Substitutions in a minibinder against a bacterial sulfurtransferase

Our target is a bacterial rhodanese-related sulfurtransferase, with this sequence: MKSISRDDLKQMNETEHEDFVLINVLPRNAFNREHIRTSINVPVEEPSFLEQVEAVAGSKDRKLVVYCANFDCDASPKAAKKLEDAGFTEVYDYEGGTEDWFSRKRAA

We start from this 73-residue minibinder: QSFRERIERALKFEGFDKDPKAESLIEKLEKAKTEEELKEAFEEFAKGKKDEIKLEQLYTIILQAFRRKIRAQ

Co-folded model of the target and the binder:
Amino acid sequence: MKSISRDDLKQMNETEHEDFVLINVLPRNAFNREHIRTSINVPVEEPSFLEQVEAVAGSKDRKLVVYCANFDCDASPKAAKKLEDAGFTEVYDYEGGTEDWFSRKRAA
Amino acid sequence: QSFRERIERALKFEGFDKDPKAESLIEKLEKAKTEEELKEAFEEFAKGKKDEIKLEQLYTIILQAFRRKIRAQ
Repeated sequence: MKSISRDDLKQMNETEHEDFVLINVLPRNAFNREHIRTSINVPVEEPSFLEQVEAVAGSKDRKLVVYCANFDCDASPKAAKKLEDAGFTEVYDYEGGTEDWFSRKRAA
Repeated sequence: QSFRERIERALKFEGFDKDPKAESLIEKLEKAKTEEELKEAFEEFAKGKKDEIKLEQLYTIILQAFRRKIRAQ
């Protein structure tokens, strides 16, 4: 499992927008409260999680970035492992989640 | 997975598969050649519907599928 930083994700949104899929793996109610606008919600606890991710990705070799709420959230590493175990070949975990993404006070 | 299949799955995923305008939307999206045409088709489908988050999710999926289709020509 690979991780990705906020800066790397911002750069990917600017340069590779159509070359990856950003997935929020929290329940829909958490997604509704706060999410990265370019992301698609596929809750990891849904029984059809793998089927839904494959549908939005189009293939198992599509670049995927998964995230949840913050560095302490276990949903995105769980999702990344499920995807890798199912044969998805390019899965990244944005461990900082929505908390990190919407942080107003960057260093300096 | 074909573009039509991706749209059909997206409609089902967000709960719009039984919408009376769903087939018309699919047909227009298949014929769209520009993002402007795609946006116009989606706006007509979305008119009068109130679930903003589900509509946002549907549009995001559709737009990404369209961009990938155009790129893969």

Let's look at the site. Binder helices 1 and 4 lie against a target surface that offers the hydrophobic side chains of F31, I40 and V56, beside exposed loop backbone at S39 and N41. Charged target residues, including D19, R28 and R62, surround them.

All structures here are computed, and so is every effect on binding; nothing is measured. Each variant is made from, and compared with, the current lead, which at first is the starting design.

1. We begin with F13→I, Q57→R and R71→A. In helix 1, F13 rests against target V42 and Q52. In helix 4, Q57 touches target F31 and I40 and hydrogen-bonds to the backbone of S39 and N41, while binder R71 forms a salt bridge with target D19. Introducing these substitutions sharply lowers predicted affinity. The variant has no reliable placement on the target, so its contacts are unknown, but arginine may fit poorly where glutamine meets the backbone.

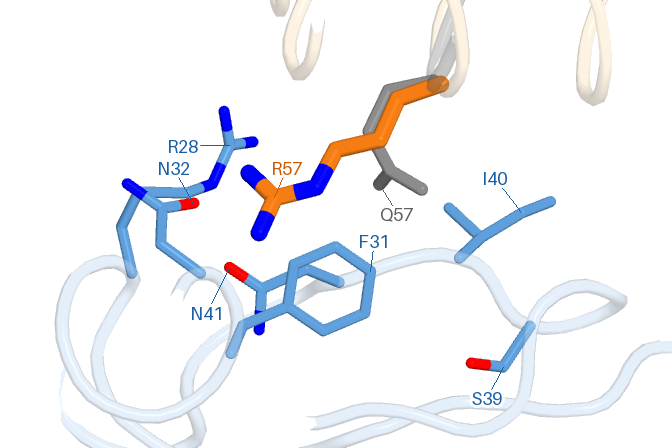
Q57→R near target F31, S39, I40 and N41, with the variant laid onto the earlier design's pose, the old side chain gray, the new one orange and target residues blue. These views use one predicted model apiece and draw its polar contacts as dashes; the text goes by what most predictions agree on, which may be fewer bonds.

2. Next come Q1→L, F13→L and E56→K. Q1, at the binder's tip, hydrogen-bonds to the backbone of target A55, F13 contacts target V42 and Q52, and E56 in helix 4 hydrogen-bonds to target H35. This variant is expected to lose affinity. Its pose is uncertain, and the cost could lie in the missing ring, the reversed charge or disrupted hydrogen bonds.

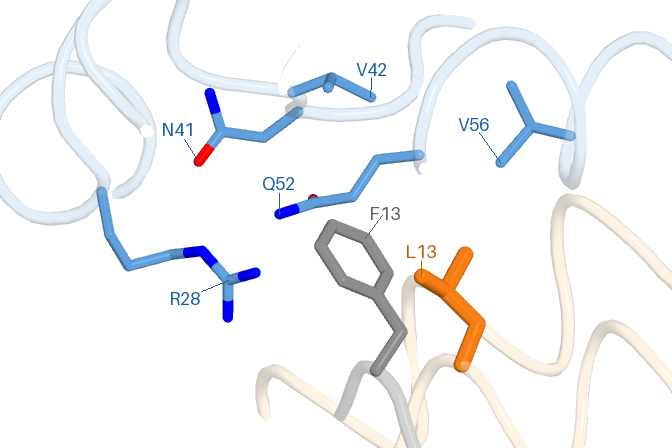
F13→L beside target V42, Q52 and V56.

3. Now take R6→W, I53→T and R67→T. R6 in helix 1 only grazes target A55 through G58. In helix 4, I53 sits against target F31 and N32, and R67 hydrogen-bonds to target H17. Once these are introduced, the modeled interaction weakens. We have no dependable contacts, though the smaller, more polar threonine plausibly covers target F31 less well.

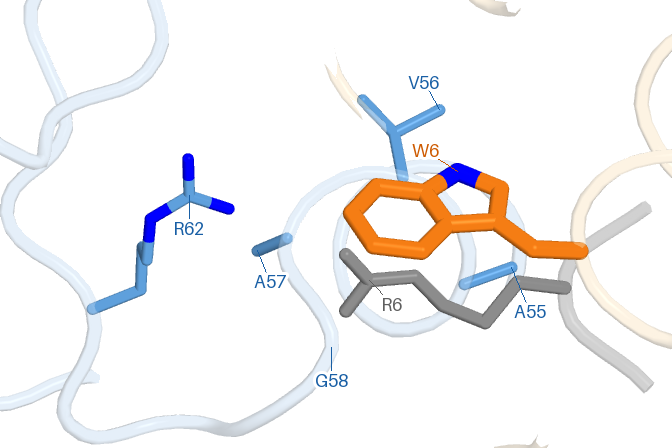
R6→W alongside target A55, V56, A57 and G58.

4. Here we combine Q1→M, E14→S and Q64→R. Q1 bonds to the backbone of target A55, E14 in helix 1 pairs with target R28, and Q64 in helix 4 brushes target V21, T38 and I40. With these installed, the design is predicted to be a far inferior binder. No clear pose emerges. Arginine may be hard to accommodate at 64, but we cannot separate that from the other changes.

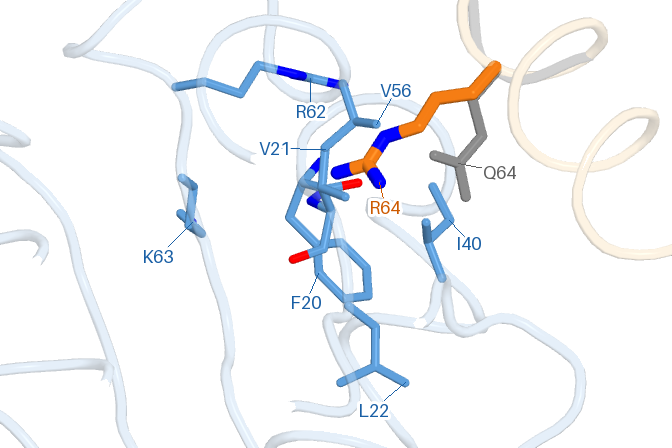
Q64→R near target F20, V21, I40 and R62, with the variant superimposed on the earlier design's pose.

5. Consider F13→L, R67→H and R71→K. F13 lies on target V42 and Q52, while the arginines reach target H17 and D19, respectively. When this set is modeled, the complex is destabilized, and its geometry is left in doubt. Lysine keeps the charge at 71, so shorter reach at the end of helix 4, or the loss of the ring at 13, may be responsible.

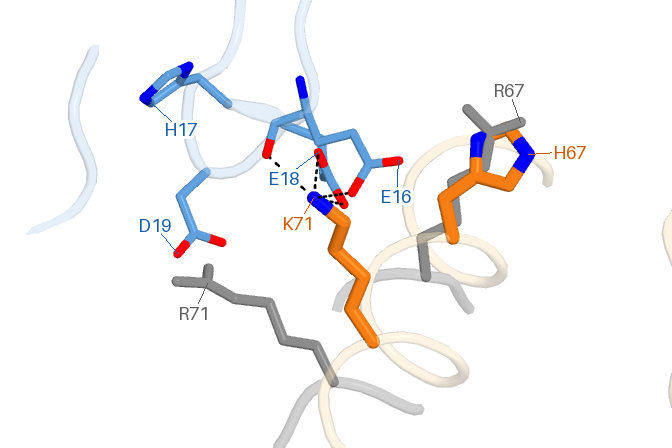
R71→K and R67→H facing target E16, H17, E18 and D19.

6. We turn to R6→Y, I61→V and R67→N. R6 skims target A55 through G58, I61 in helix 4 nestles against target I40 and V56, and R67 bonds to target H17. Introducing these lowers the computed affinity, with no trustworthy pose to inspect. Valine is a carbon smaller than isoleucine and might underfill the hydrophobic patch, while asparagine might fall short of target H17.

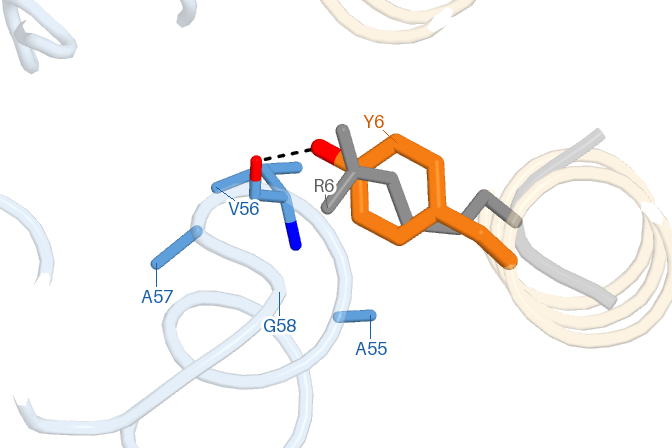
R6→Y next to target A55, V56, A57 and G58.

7. This variant carries R6→L, K54→E and Q57→R. R6 lightly touches the stretch around target V56, K54 in helix 4 just reaches target R28, and Q57 bonds to the target backbone at S39 and N41. The variant is predicted to lose a great deal of affinity. Its contacts are unresolved. Glutamate near target R28 looks reasonable, so suspicion falls on Q57→R, now present in two large losses.

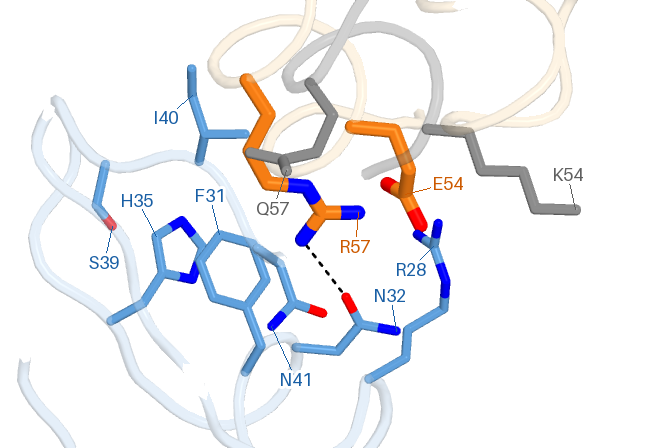
Q57→R and K54→E among target R28, F31, S39, I40 and N41.

8. Now we pair F13→I with I53→T. F13 meets target V42 and Q52, and I53 meets target F31 and N32. Once both are introduced, the predicted interaction weakens, and the binder has no well-defined position. Each substitution trims nonpolar surface, so poorer packing at either place is a reasonable guess.

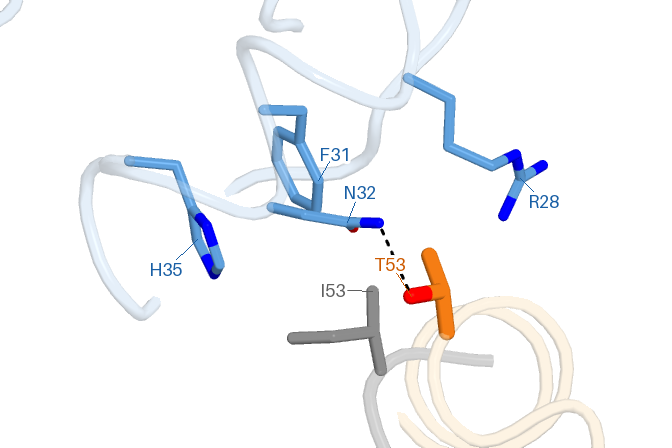
I53→T beside target F31, N32 and H35.

9. Next are E14→W, Q57→N and R71→K. E14 and R71 form salt bridges with target R28 and D19, and Q57 engages the target loop from S39 to N41. With these installed, we get a much poorer binder in the prediction, and no contacts we can trust. Asparagine keeps the amide on a shorter arm, so position 57 may need glutamine's exact reach, although the bulky tryptophan could also hurt.

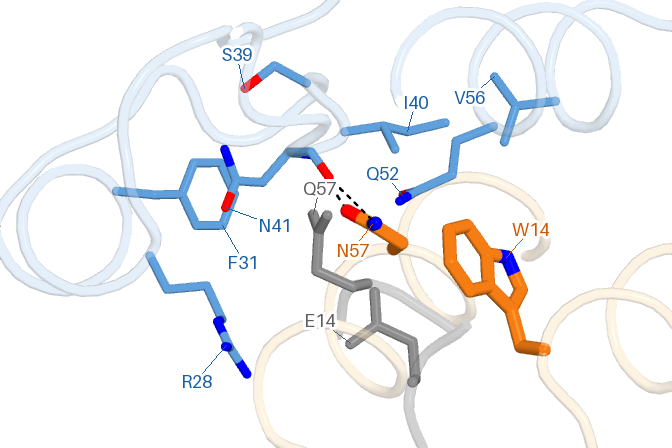
Q57→N and E14→W with target R28, F31, S39, I40 and N41.

10. Take F13→I, R68→A and R71→V. F13 contacts target V42 and Q52, R68 in helix 4 lies against the like-charged target R62, and R71 pairs with target D19. When these are modeled, the complex is less stable, and its arrangement is unclear. Any relief of repulsion at 68 seems to be outweighed by lost packing or the lost salt bridge.

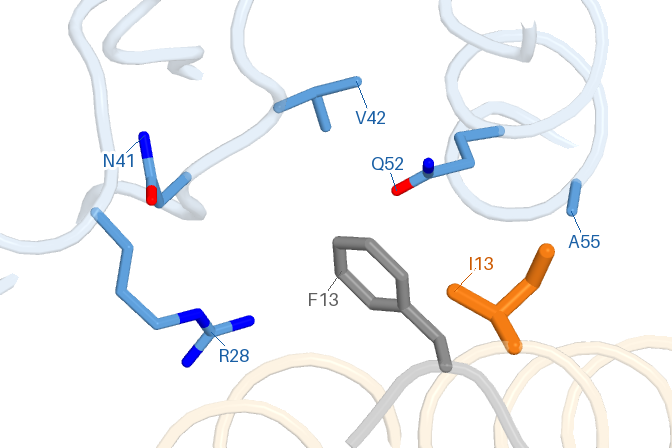
F13→I near target V42, Q52 and A55.

11. Here we have I7→L and I61→L. I7 in helix 1 has no consistent target contact, and I61 rests on target I40 and V56. Introducing the pair greatly raises predicted affinity, and this variant becomes the current lead. L61 touches the same residues, L7 still has no steady partner, and F13 now reaches target I40 and V56 too. Meanwhile, Q1 and R9 lose their contacts with target A55, E14 loses its bridge to target R28, and binder K54 comes close to that positive charge. Leucine's different branching may seat the helices better on the patch, but an internal effect of L7 is also possible.

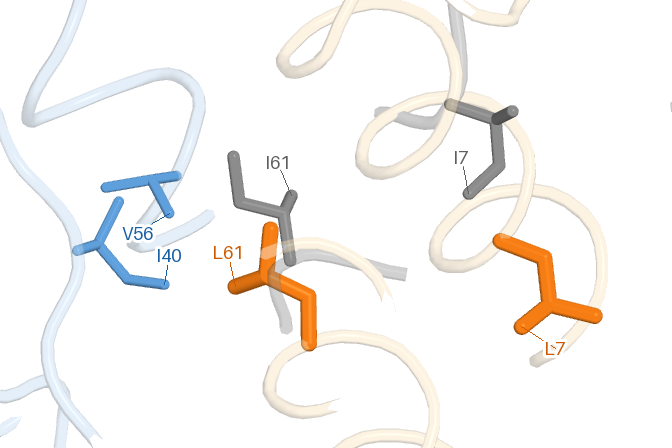
I61→L and I7→L, shown with target I40 and V56.

12. Keeping both leucines, we add Q1→M, F13→H and I62→L. In the current lead, F13 lies against target I40, Q52 and V56, while neither Q1 nor I62, in helix 4, holds a steady contact. This variant is expected to gain affinity, so it becomes the current lead. H13 stays on target I40 and V56 and adds a hydrogen bond to the backbone of N41. M1 meets target G58, and L62 has no regular partner. Elsewhere, R9 and E14 recover target A55 and R28, I53 gains target H35, and K54 is no longer close to target R28. A flat ring that can also hydrogen-bond plausibly suits position 13, though the credit belongs to the set.

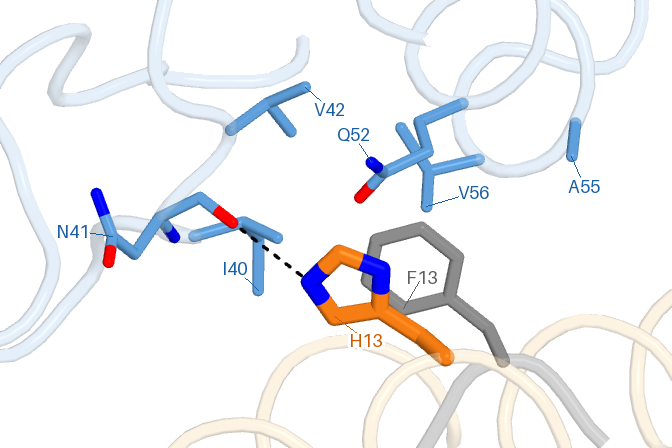
F13→H with target I40, N41, Q52 and V56.

13. On that background we try E5→Q and Q64→K. E5 in helix 1 has no lasting target contact. Q64 by now rests against target H17 and E18 and hydrogen-bonds to the backbone of H17 and F20. Once these are introduced, the computed interaction weakens severely, leaving no credible pose. Q64→K is the likelier cause, since an amide can both donate and accept hydrogen bonds, whereas lysine's charged amine only donates.

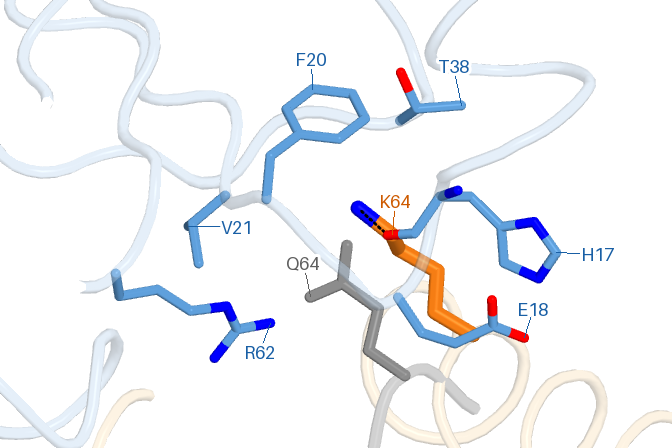
Q64→K beside target H17, E18, F20 and R62.

14. Now consider K39→R, I53→N and Q64→K. K39 in helix 3 has no steady partner on the target, I53 covers target F31, N32 and H35, and Q64 bonds to the backbone of target H17 and F20. With these installed, the design is predicted to bind far less well. New contacts cannot be assigned, but lysine at 64 is again suspect, and asparagine at 53 probably gives up hydrophobic packing.

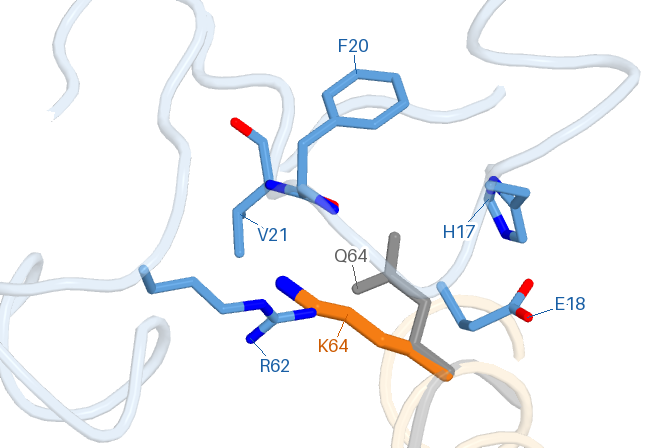
Q64→K near target H17, E18 and F20, with the variant placed on the earlier design's pose.

15. We move to I53→S and R67→N. I53 lies across target F31, N32 and H35, and in the current lead R67 leans on target E18. When the pair is modeled, the complex is strongly destabilized and its pose is uncertain. Serine is probably too small and polar to cover the target's rings, though shortening residue 67 may contribute.

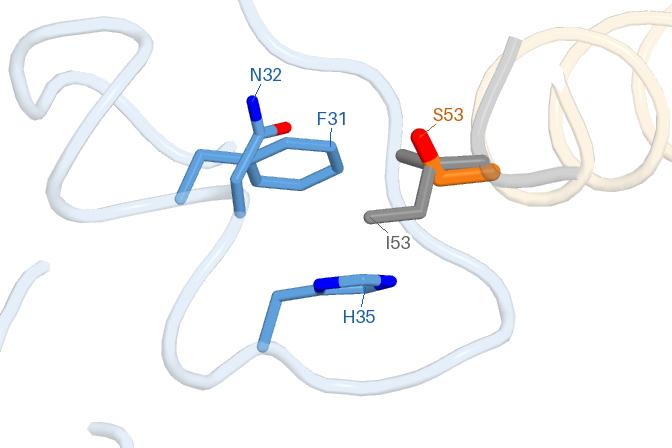
I53→S by target F31, N32 and H35, with the variant overlaid on the earlier design's pose.

16. This variant combines E30→M, I53→N and Q64→K. E30 in helix 2 makes no regular target contact, I53 sits on target F31, N32 and H35, and Q64 engages target H17, E18 and F20. Introducing these lowers predicted affinity by a wide margin, again without a dependable pose. The result echoes variant 14, which points toward the shared substitutions at 53 and 64.

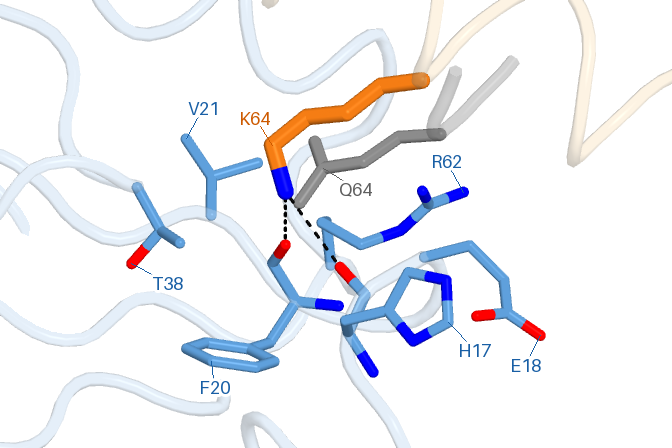
Q64→K among target H17, E18, F20, V21 and T38.

The best design overall is variant 12, which carries Q1→M, I7→L, F13→H, I61→L and I62→L. Its interface is modeled with confidence, and it is predicted to bind far better than the starting design.

Here is its sequence: MSFRERLERALKHEGFDKDPKAESLIEKLEKAKTEEELKEAFEEFAKGKKDEIKLEQLYTLLLQAFRRKIRAQ

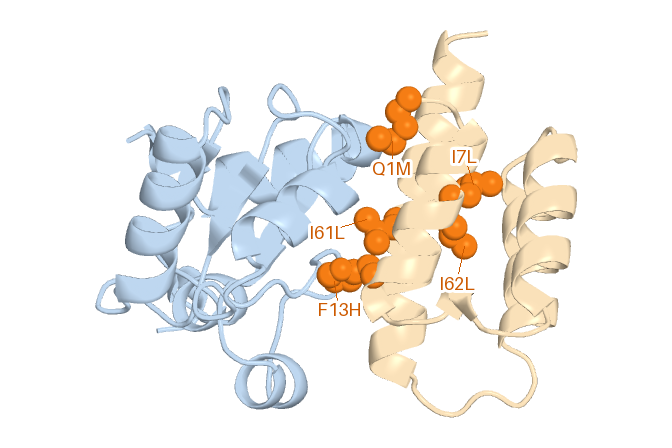
The whole final complex, with the target pale blue, the binder pale orange and the side chains that differ from the start as orange spheres.

So what does this target want? Every variant changes several residues, so our reading of each position is an inference. The predictions favor close hydrophobic packing: leucine at binder position 61 on target I40 and V56, with binder T60 alongside, and isoleucine at 53 over target F31 and H35. At binder position 13 they favor a flat ring, and the best design uses a histidine that also bonds to the backbone of target N41.

They also favor glutamine at binder positions 57 and 64, where the amides reach target backbone at N41 and at H17 and F20. Around the edge, the best design keeps E14 opposite target R28, E56 bonded to target H35, and the long arginines R67 and R71 by the target's acidic E18 and D19. Binder M1, L7 and L62 accompany the gains, but their own contributions are unknown.

The predictions argue against positive charge at binder position 57 or 64, a shorter amide at 57, small polar residues at 53 and aliphatic replacements for the ring at 13. More tentatively, they also disfavor smaller side chains at 61, 67 and 71.